Designing a minibinder against odorant binding protein 15

The surface that the binder covered was mostly one long helix at the beginning of the target, odorant binding protein 15 from Cerambycinae. That helix ran from a stretch rich in leucine, valine and isoleucine into a more polar one, and the site also took in a patch at the far end of the chain. The starting design, a minibinder of 78 residues, laid two helices along it.

The target sequence was: MKPVLVFLCAIVVGITGQNRRIVEEQNLHHIHDACQADPATNADHELLHNLAANIDNPQVGAHMLCESKGVGLQKPNGELDPETIRSKLTVFIDDPAKVDKLIKECAIQKNTPEKTAIYLFMCMDKEGVTYFHEF

The starting binder sequence was: MEEYYELARRYLRQRKRVQRRAAEYMAAAAEGASEEEELELIRDQIELIILYLMVELLRRYYQYHYHYHYHYHYHHHQ

The predicted pose of the binder on its target:
Amino acid sequence: MKPVLVFLCAIVVGITGQNRRIVEEQNLHHIHDACQADPATNADHELLHNLAANIDNPQVGAHMLCESKGVGLQKPNGELDPETIRSKLTVFIDDPAKVDKLIKECAIQKNTPEKTAIYLFMCMDKEGVTYFHEF
Amino acid sequence: MEEYYELARRYLRQRKRVQRRAAEYMAAAAEGASEEEELELIRDQIELIILYLMVELLRRYYQYHYHYHYHYHYHHHQ
């Protein structure tokens, strides 16, 4: 095996550690598109950009719950799954204390699963976890 | 944003191509892989590295701009 090939293989192996962030972001984007393709969970893109103003909007709630369930942040019954939330956060955040803080502040069960989903995404996005930001 | 997701898809497709070509190269290496097969794998690996760098730069660009602007506006409009 030529020395240049060994060198490139080492670089490729080294960058695979970042692959999980790309895969998770791509997976959420795929789920977003699937949720938008279903009329029951479609929401105007403009409304999704402003979750705080639309926390009571049924279309926004249905869409965000669809995304949350799709990536496993909420269970099929609408309950938060803190183990999955932690698993997703640790992909993007190296500091375990920050992960703990975010779960305490943002993974809050609200009076409906829809509002729970909106609050989770809005809260995480406000704290700078761009995985949760609606682009 | 759309550019990021498009580039990420290209990166992931290229990664599958490199994995497949590397496996084919390793299987052929016991019988003496040709210099052309080695050069093709090298080219594909270089393209993968470039795509990764482009994806990572674009992600950091969007993260920086949205984190700064969102944090500033959110704190001032609450």
């Amino acid at each position: 095996m030529k020395p240049v090939l060994v060198f490139l293989c080492a670089i490729v192996v080294g960058i695979t550690g970042q692959n999980r962030r790309i895969v998770e972001e791509q997976n959420l984007h795929h789920i977003h598109d699937a949720c938008q393709a279903d009329p029951a969970t479609n929401a105007d893109h403009e409304l999704l950009h402003n979750l705080a103003a639309n926390i009571d909007n049924p279309q926004v709630g249905a869409h965000m719950l669809c995304e949350s369930k799709g990536v496993g942040l909420q269970k099929p019954n609408g309950e938060l799954d803190p183990e999955t939330i932690r698993s997703k956060l640790t992909v993007f955040i190296d500091d375990p204390a920050k992960v703990d803080k975010l779960i305490k502040e943002c993974a809050i069960q609200k009076n409906t699963p829809e509002k729970t989903a909106i609050y989770l995404f809005m809260c995480m996005d406000k704290e700078g976890v761009t995985y949760f930001h609606e682009f | 944003m759309e550019e990021y997701y498009e580039l990420a898809r290209r990166y992931l497709r290229q990664r599958k191509r490199v994995q497949r070509r590397a496996a084919e190269y390793m299987a052929a290496a016991a019988e003496g892989a040709s210099e052309e097969e080695e050069l093709e794998l090298i080219r594909d690996q270089i393209e993968l590295i470039i795509l990764y760098l482009m994806v990572e730069l674009l992600r950091r660009y969007y993260q920086y701009h949205y984190h700064y602007h969102y944090h500033y506006h959110y704190h001032h409009h609450q």

Every structure here, and every verdict on whether binding rose, fell or held steady, came from computation rather than measurement. At each step a script mutated the working design, meaning the best one so far, and the variant was compared with it.

Step 1. We began with Glu38Asp, in the binder's second helix, where the glutamate lay against the target's Lys2 and formed a salt bridge with it. The variant ranked about the same and was not kept. Aspartate preserved the bridge and also touched the target's Met1 and Leu5, so either length of acidic side chain appeared to serve.

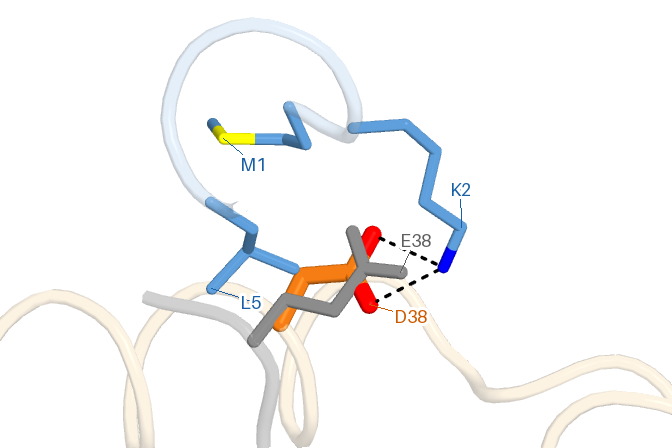
Glu38Asp beside the target's Met1, Lys2 and Leu5, with the old side chain in gray, the new one in orange and target residues in blue. Throughout, dashed lines are the polar contacts of just the one model drawn; the text follows the consensus of the predictions, so the two can differ.

Step 2. Met26Ala shortened a residue in the first helix that had no steady contact with the target. This was strongly disfavored by the calculation, and we left it behind. No reliable binding pose emerged. The contacts did not explain the loss, though the methionine may have supported the binder's own fold.

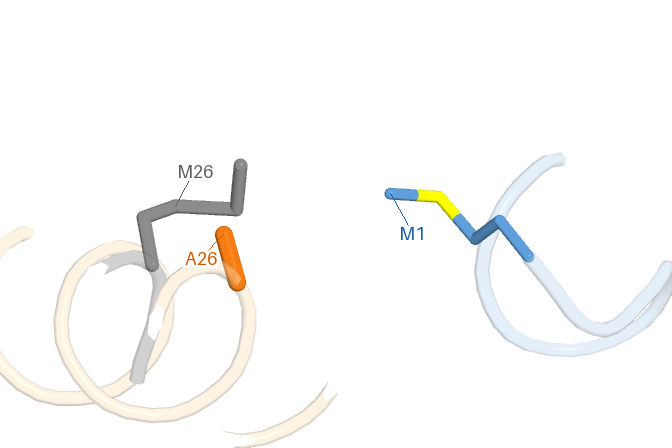
Met26Ala, shown with the target's Met1.

Step 3. Next came Tyr4Ile, Leu48Met and Glu56Asp together. In the first helix, Tyr4 lay against the target's Glu25 and hydrogen bonded to it; in the second, Leu48 rested on the target's Val12 and Glu56 grazed its Gln18. The variant ranked far lower and was dropped. It could not be placed on the target with confidence. Losing the tyrosine hydroxyl was one plausible cause, but no mutation could be singled out.

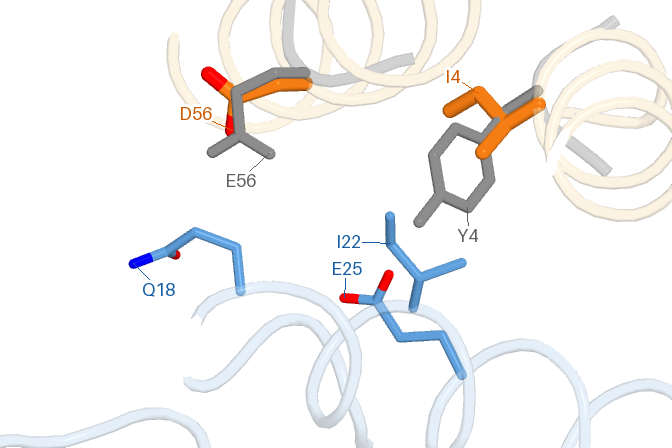
Tyr4Ile and Glu56Asp near the target's Gln18, Ile22 and Glu25, with the variant overlaid on the earlier design's pose.

Step 4. Tyr74Phe removed a hydroxyl near the end of the second helix, from a residue with no lasting target contact. Predicted affinity was essentially unchanged, so tyrosine stayed. The phenylalanine also stood clear of the target, and the binder's Tyr70 lost its contact with the target's Lys126 at no evident cost.

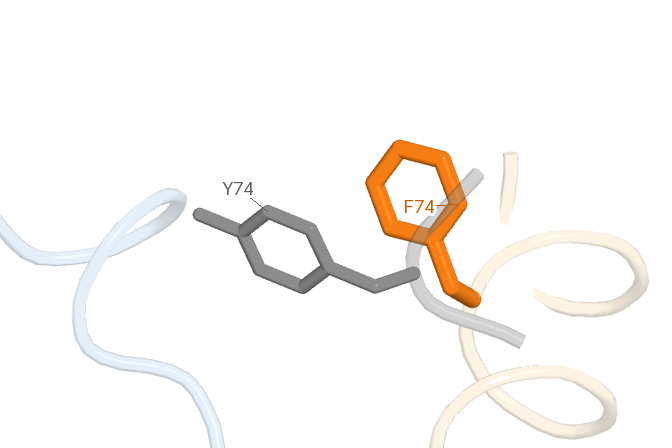
Tyr74Phe, with the old binder overlaid on the new pose and no target residue close enough to be drawn.

Step 5. At the binder's very last position we tried Gln78Met, replacing a glutamine that only brushed the target's Lys126. The calculation had no real preference, and the working design stood. Methionine found no steady partner, and the binder's Tyr4 packed less against the target's Glu25. The tip of the chain seemed to contribute little.

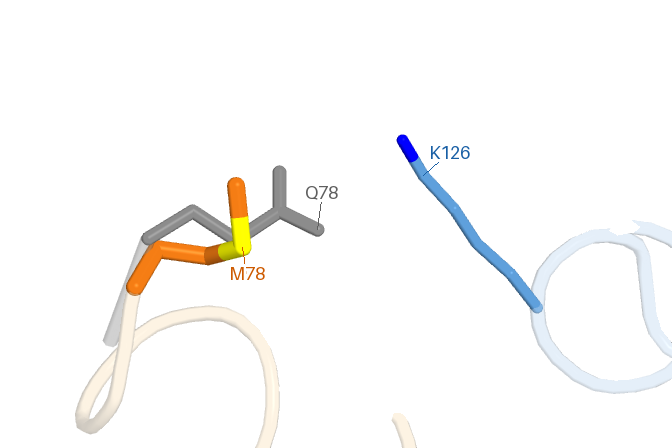
Gln78Met near the target's Lys126.

Step 6. Leu12Phe put an aromatic ring in the first helix, where leucine had rested on the target's Ile22. The two designs ranked about level, and we retained leucine. The ring reached both Ile22 and Val23 on the target, and the binder's Arg59 met the target's Arg21. However, the binder's Tyr11, Arg15 and Tyr52 lost packing against the target's Ile22, Asn19 and Gln18, respectively, so gains and losses may have cancelled.

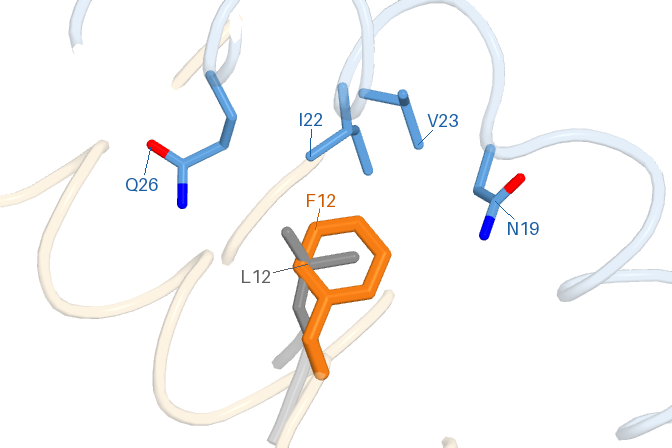
Leu12Phe among the target's Asn19, Ile22, Val23 and Gln26.

Step 7. Leu12Tyr replaced that same leucine, still seated on the target's Ile22. Predicted affinity decreased, and the mutation was set aside. The variant had no dependable pose. Since phenylalanine had been tolerated, the likely trouble was the added hydroxyl, which may have been crowded or left without a partner on a hydrophobic patch.

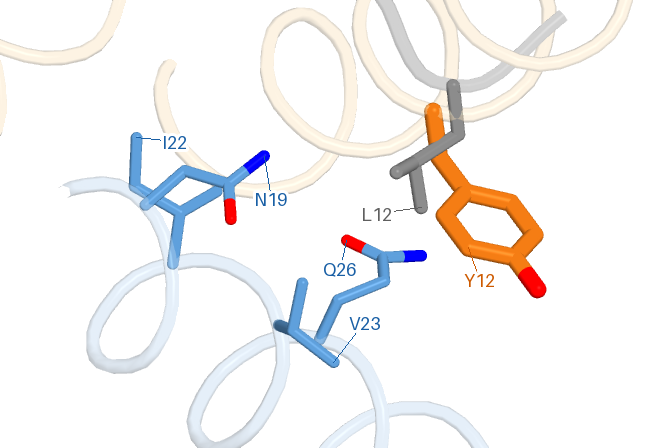
Leu12Tyr with the target's Asn19, Ile22, Val23 and Gln26.

Step 8. This step combined Met1Leu, Glu35Leu and Tyr52Gln. The binder's Met1 had touched the target's Phe135, while in the second helix Glu35 paired with the target's Lys2 and Tyr52 spread across its Ile15, Gln18 and Ile22. The set was predicted to destabilize the complex severely and was discarded. No convincing pose remained. Giving up both a salt bridge and a broad aromatic contact could account for that, although the share of each mutation was unknown.

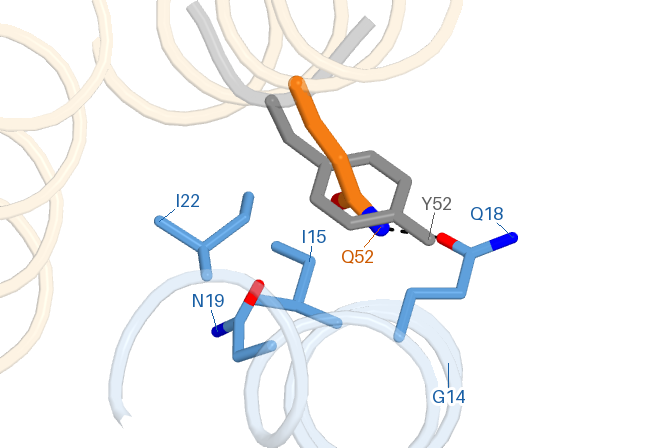
Tyr52Gln beside the target's Gly14, Ile15, Gln18, Asn19 and Ile22.

Step 9. Ala8Gln lengthened a side chain in the first helix that had scarcely reached the target's Ile22 and Gln26. The variant ranked far higher and became the working design. Glutamine packed against both residues and hydrogen bonded to the target's Glu25 and Gln26; elsewhere, the binder's Tyr62 met the target's Phe135. The side chain probably suited this boundary between hydrophobic and polar surface, with its carbon stem filling a gap and its amide able to donate and accept hydrogen bonds.

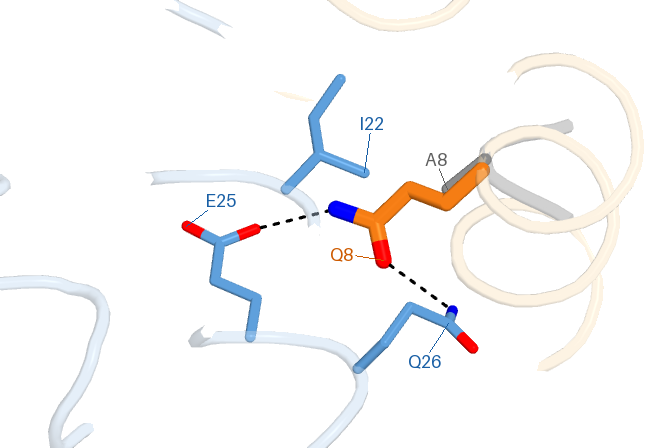
Ala8Gln facing the target's Ile22, Glu25 and Gln26.

Step 10. We then made Gln8Met, Leu39Lys and Arg59Leu. Gln8 held the contacts just described; in the second helix, Leu39 had no regular target partner and Arg59 formed a salt bridge with the target's Glu25. Predicted affinity decreased sharply, and none of these mutations was carried forward. Met8 packed on the target's Ile22, Glu25 and Gln26 without the hydrogen bonds, Lys39 stayed off the interface, and Leu59 only skimmed the target's Arg21 and Phe135. The binder's Tyr5 and Glu38 also lost hydrogen bonds. Stripping polar partners from the target's Glu25 and Gln26 was a likely cause, though the mutations were not tested separately.

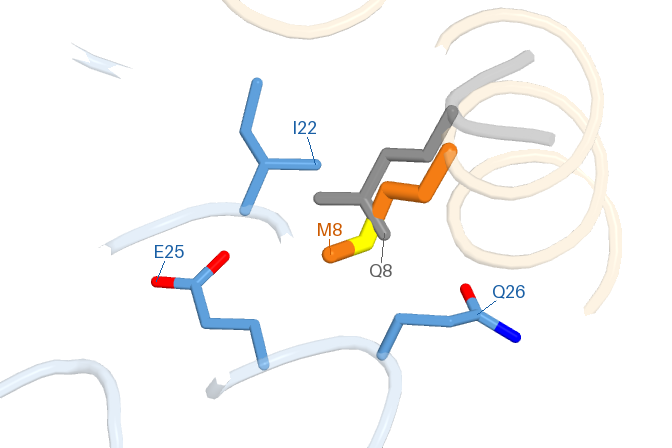
Gln8Met with the target's Ile22, Glu25 and Gln26.

Step 11. Tyr62Ile exchanged an aromatic side chain for a branched one in the second helix, where the tyrosine leaned on the target's Phe135. The ranking hardly moved, and the working design kept its tyrosine. Isoleucine made the same contact, suggesting that hydrophobic bulk was enough here.

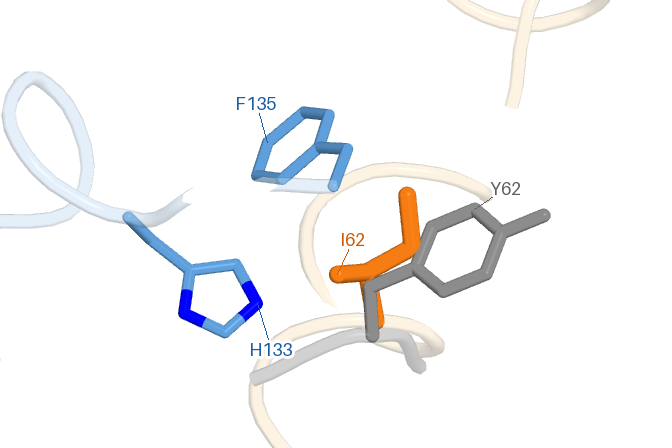
Tyr62Ile near the target's His133 and Phe135.

Step 12. Arg9Ala trimmed a first-helix residue that lightly touched the target's Gln26 and His29. The mutation was predicted to be roughly neutral and was not adopted. Alanine still grazed Gln26, while the binder's distant Glu38 lost a hydrogen bond to the backbone of the target's Lys2. The arginine apparently carried little of the interface in this design.

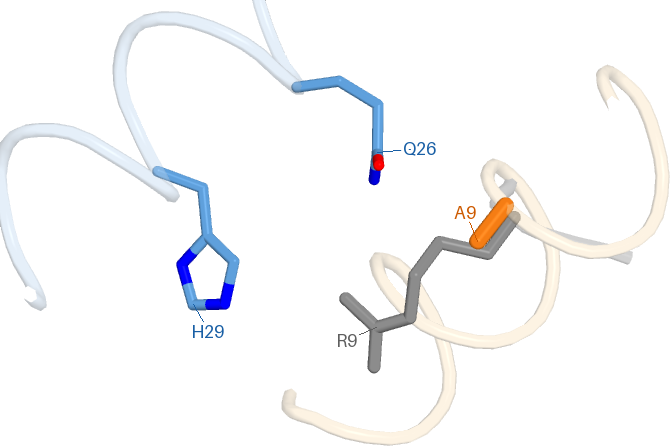
Arg9Ala next to the target's Gln26 and His29.

Step 13. Gln45Arg introduced a charge in the second helix, where glutamine lay on the target's Leu8 and Val12. The calculation disfavored it heavily, so glutamine remained. The model no longer settled on a trustworthy pose. A neutral amide had been accommodated, but a longer, charged side chain was probably too costly to bury against this hydrophobic stretch.

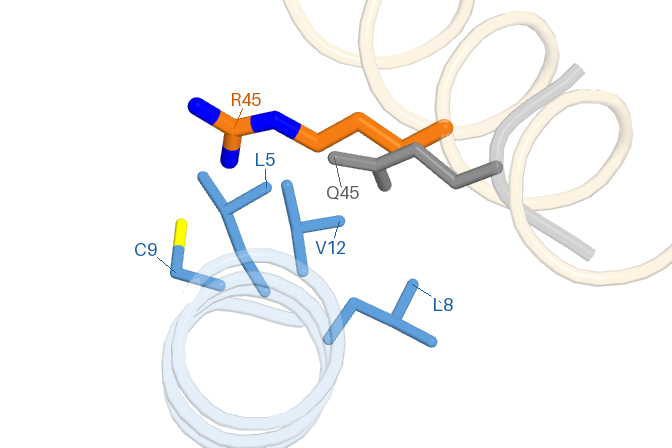
Gln45Arg against the target's Leu5, Leu8, Cys9 and Val12.

Step 14. One helical turn away, Leu41Asn replaced a leucine that sat against the target's Leu5. This variant ranked much lower and was rejected. Its placement on the target was uncertain. Asparagine is shorter, polar and a poorer helix former, so it may have weakened both the hydrophobic contact and the helix presenting it.

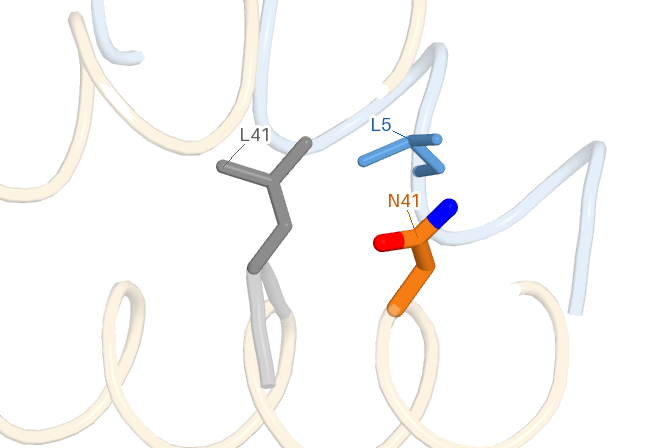
Leu41Asn near the target's Leu5, with the variant overlaid on the earlier design's pose.

Step 15. Gln45Met, Tyr62Ile and Gln63Ile were made together in the second helix. The old residues had touched the target's Leu8 and Val12, its Phe135, and its Thr130, respectively. The combination was predicted to stabilize the complex, and it became the working design. Met45 spanned the target's Leu5, Leu8, Cys9 and Val12, Ile62 stayed on Phe135, and Ile63 touched both Thr130 and Phe135. The target's Arg21 gained a salt bridge with the binder's Glu56, though it also came close to the like-charged Arg59. Because Tyr62Ile alone had been neutral, better hydrophobic packing at position 45, 63 or both was the likeliest explanation.

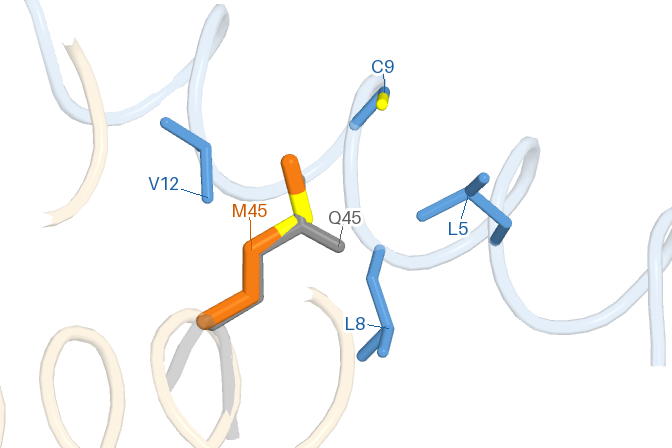
Gln45Met with the target's Leu5, Leu8, Cys9 and Val12.

Step 16. Arg15Gln removed a charge from the first helix, where arginine hydrogen bonded to the target's Thr16 and lay against its Asn19. Predicted affinity increased, and we kept the mutation. Glutamine made only glancing contact with those residues, so its own contacts did not explain the gain. Elsewhere, the binder's Arg9 packed on the target's Gln26 and its Leu48 on Ile15, hinting that the smaller side chain let the helices settle more closely.

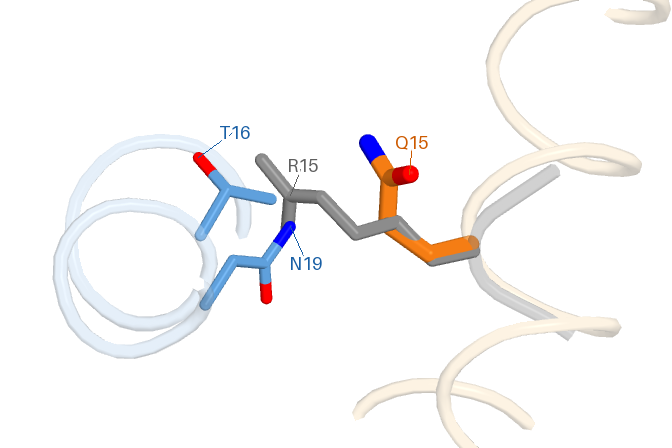
Arg15Gln beside the target's Thr16 and Asn19.

That variant was the best design overall. It carried Ala8Gln, Arg15Gln, Gln45Met, Tyr62Ile and Gln63Ile, ranked far higher than the start, and had a confidently predicted interface.

The final binder sequence was: MEEYYELQRRYLRQQKRVQRRAAEYMAAAAEGASEEEELELIRDMIELIILYLMVELLRRYIIYHYHYHYHYHYHHHQ

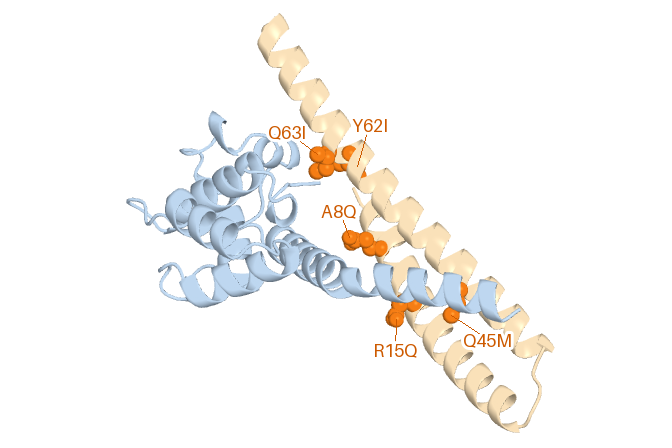
The whole final complex, with the target in pale blue, the binder in pale orange and the side chains that differ from the start as orange spheres.

So what did this target want from a binder? Along its hydrophobic stretch, from Leu5 to Ile15, the predictions favored a nonpolar face, supplied by the binder's Tyr25, Leu41, Ile42, Met45, Ile46, Leu48, Ile49 and Tyr52. Around the target's Glu25 and Gln26 they favored polar partners, above all glutamine at binder position 8, accompanied by Tyr4 and Arg59. Between those regions, leucine or phenylalanine suited binder position 12, and glutamine was preferred to arginine at 15. The target's Phe135 was covered by hydrophobic side chains, including the binder's Met1, Ile62 and Ile63, with tyrosine serving equally at 62.

The predictions argued against arginine at binder position 45, asparagine at 41, tyrosine at 12 and alanine at 26, even though that last position made no steady target contact. Less specifically, they warned against combinations that removed the binder's Tyr52 or the polar partners of the target's Glu25.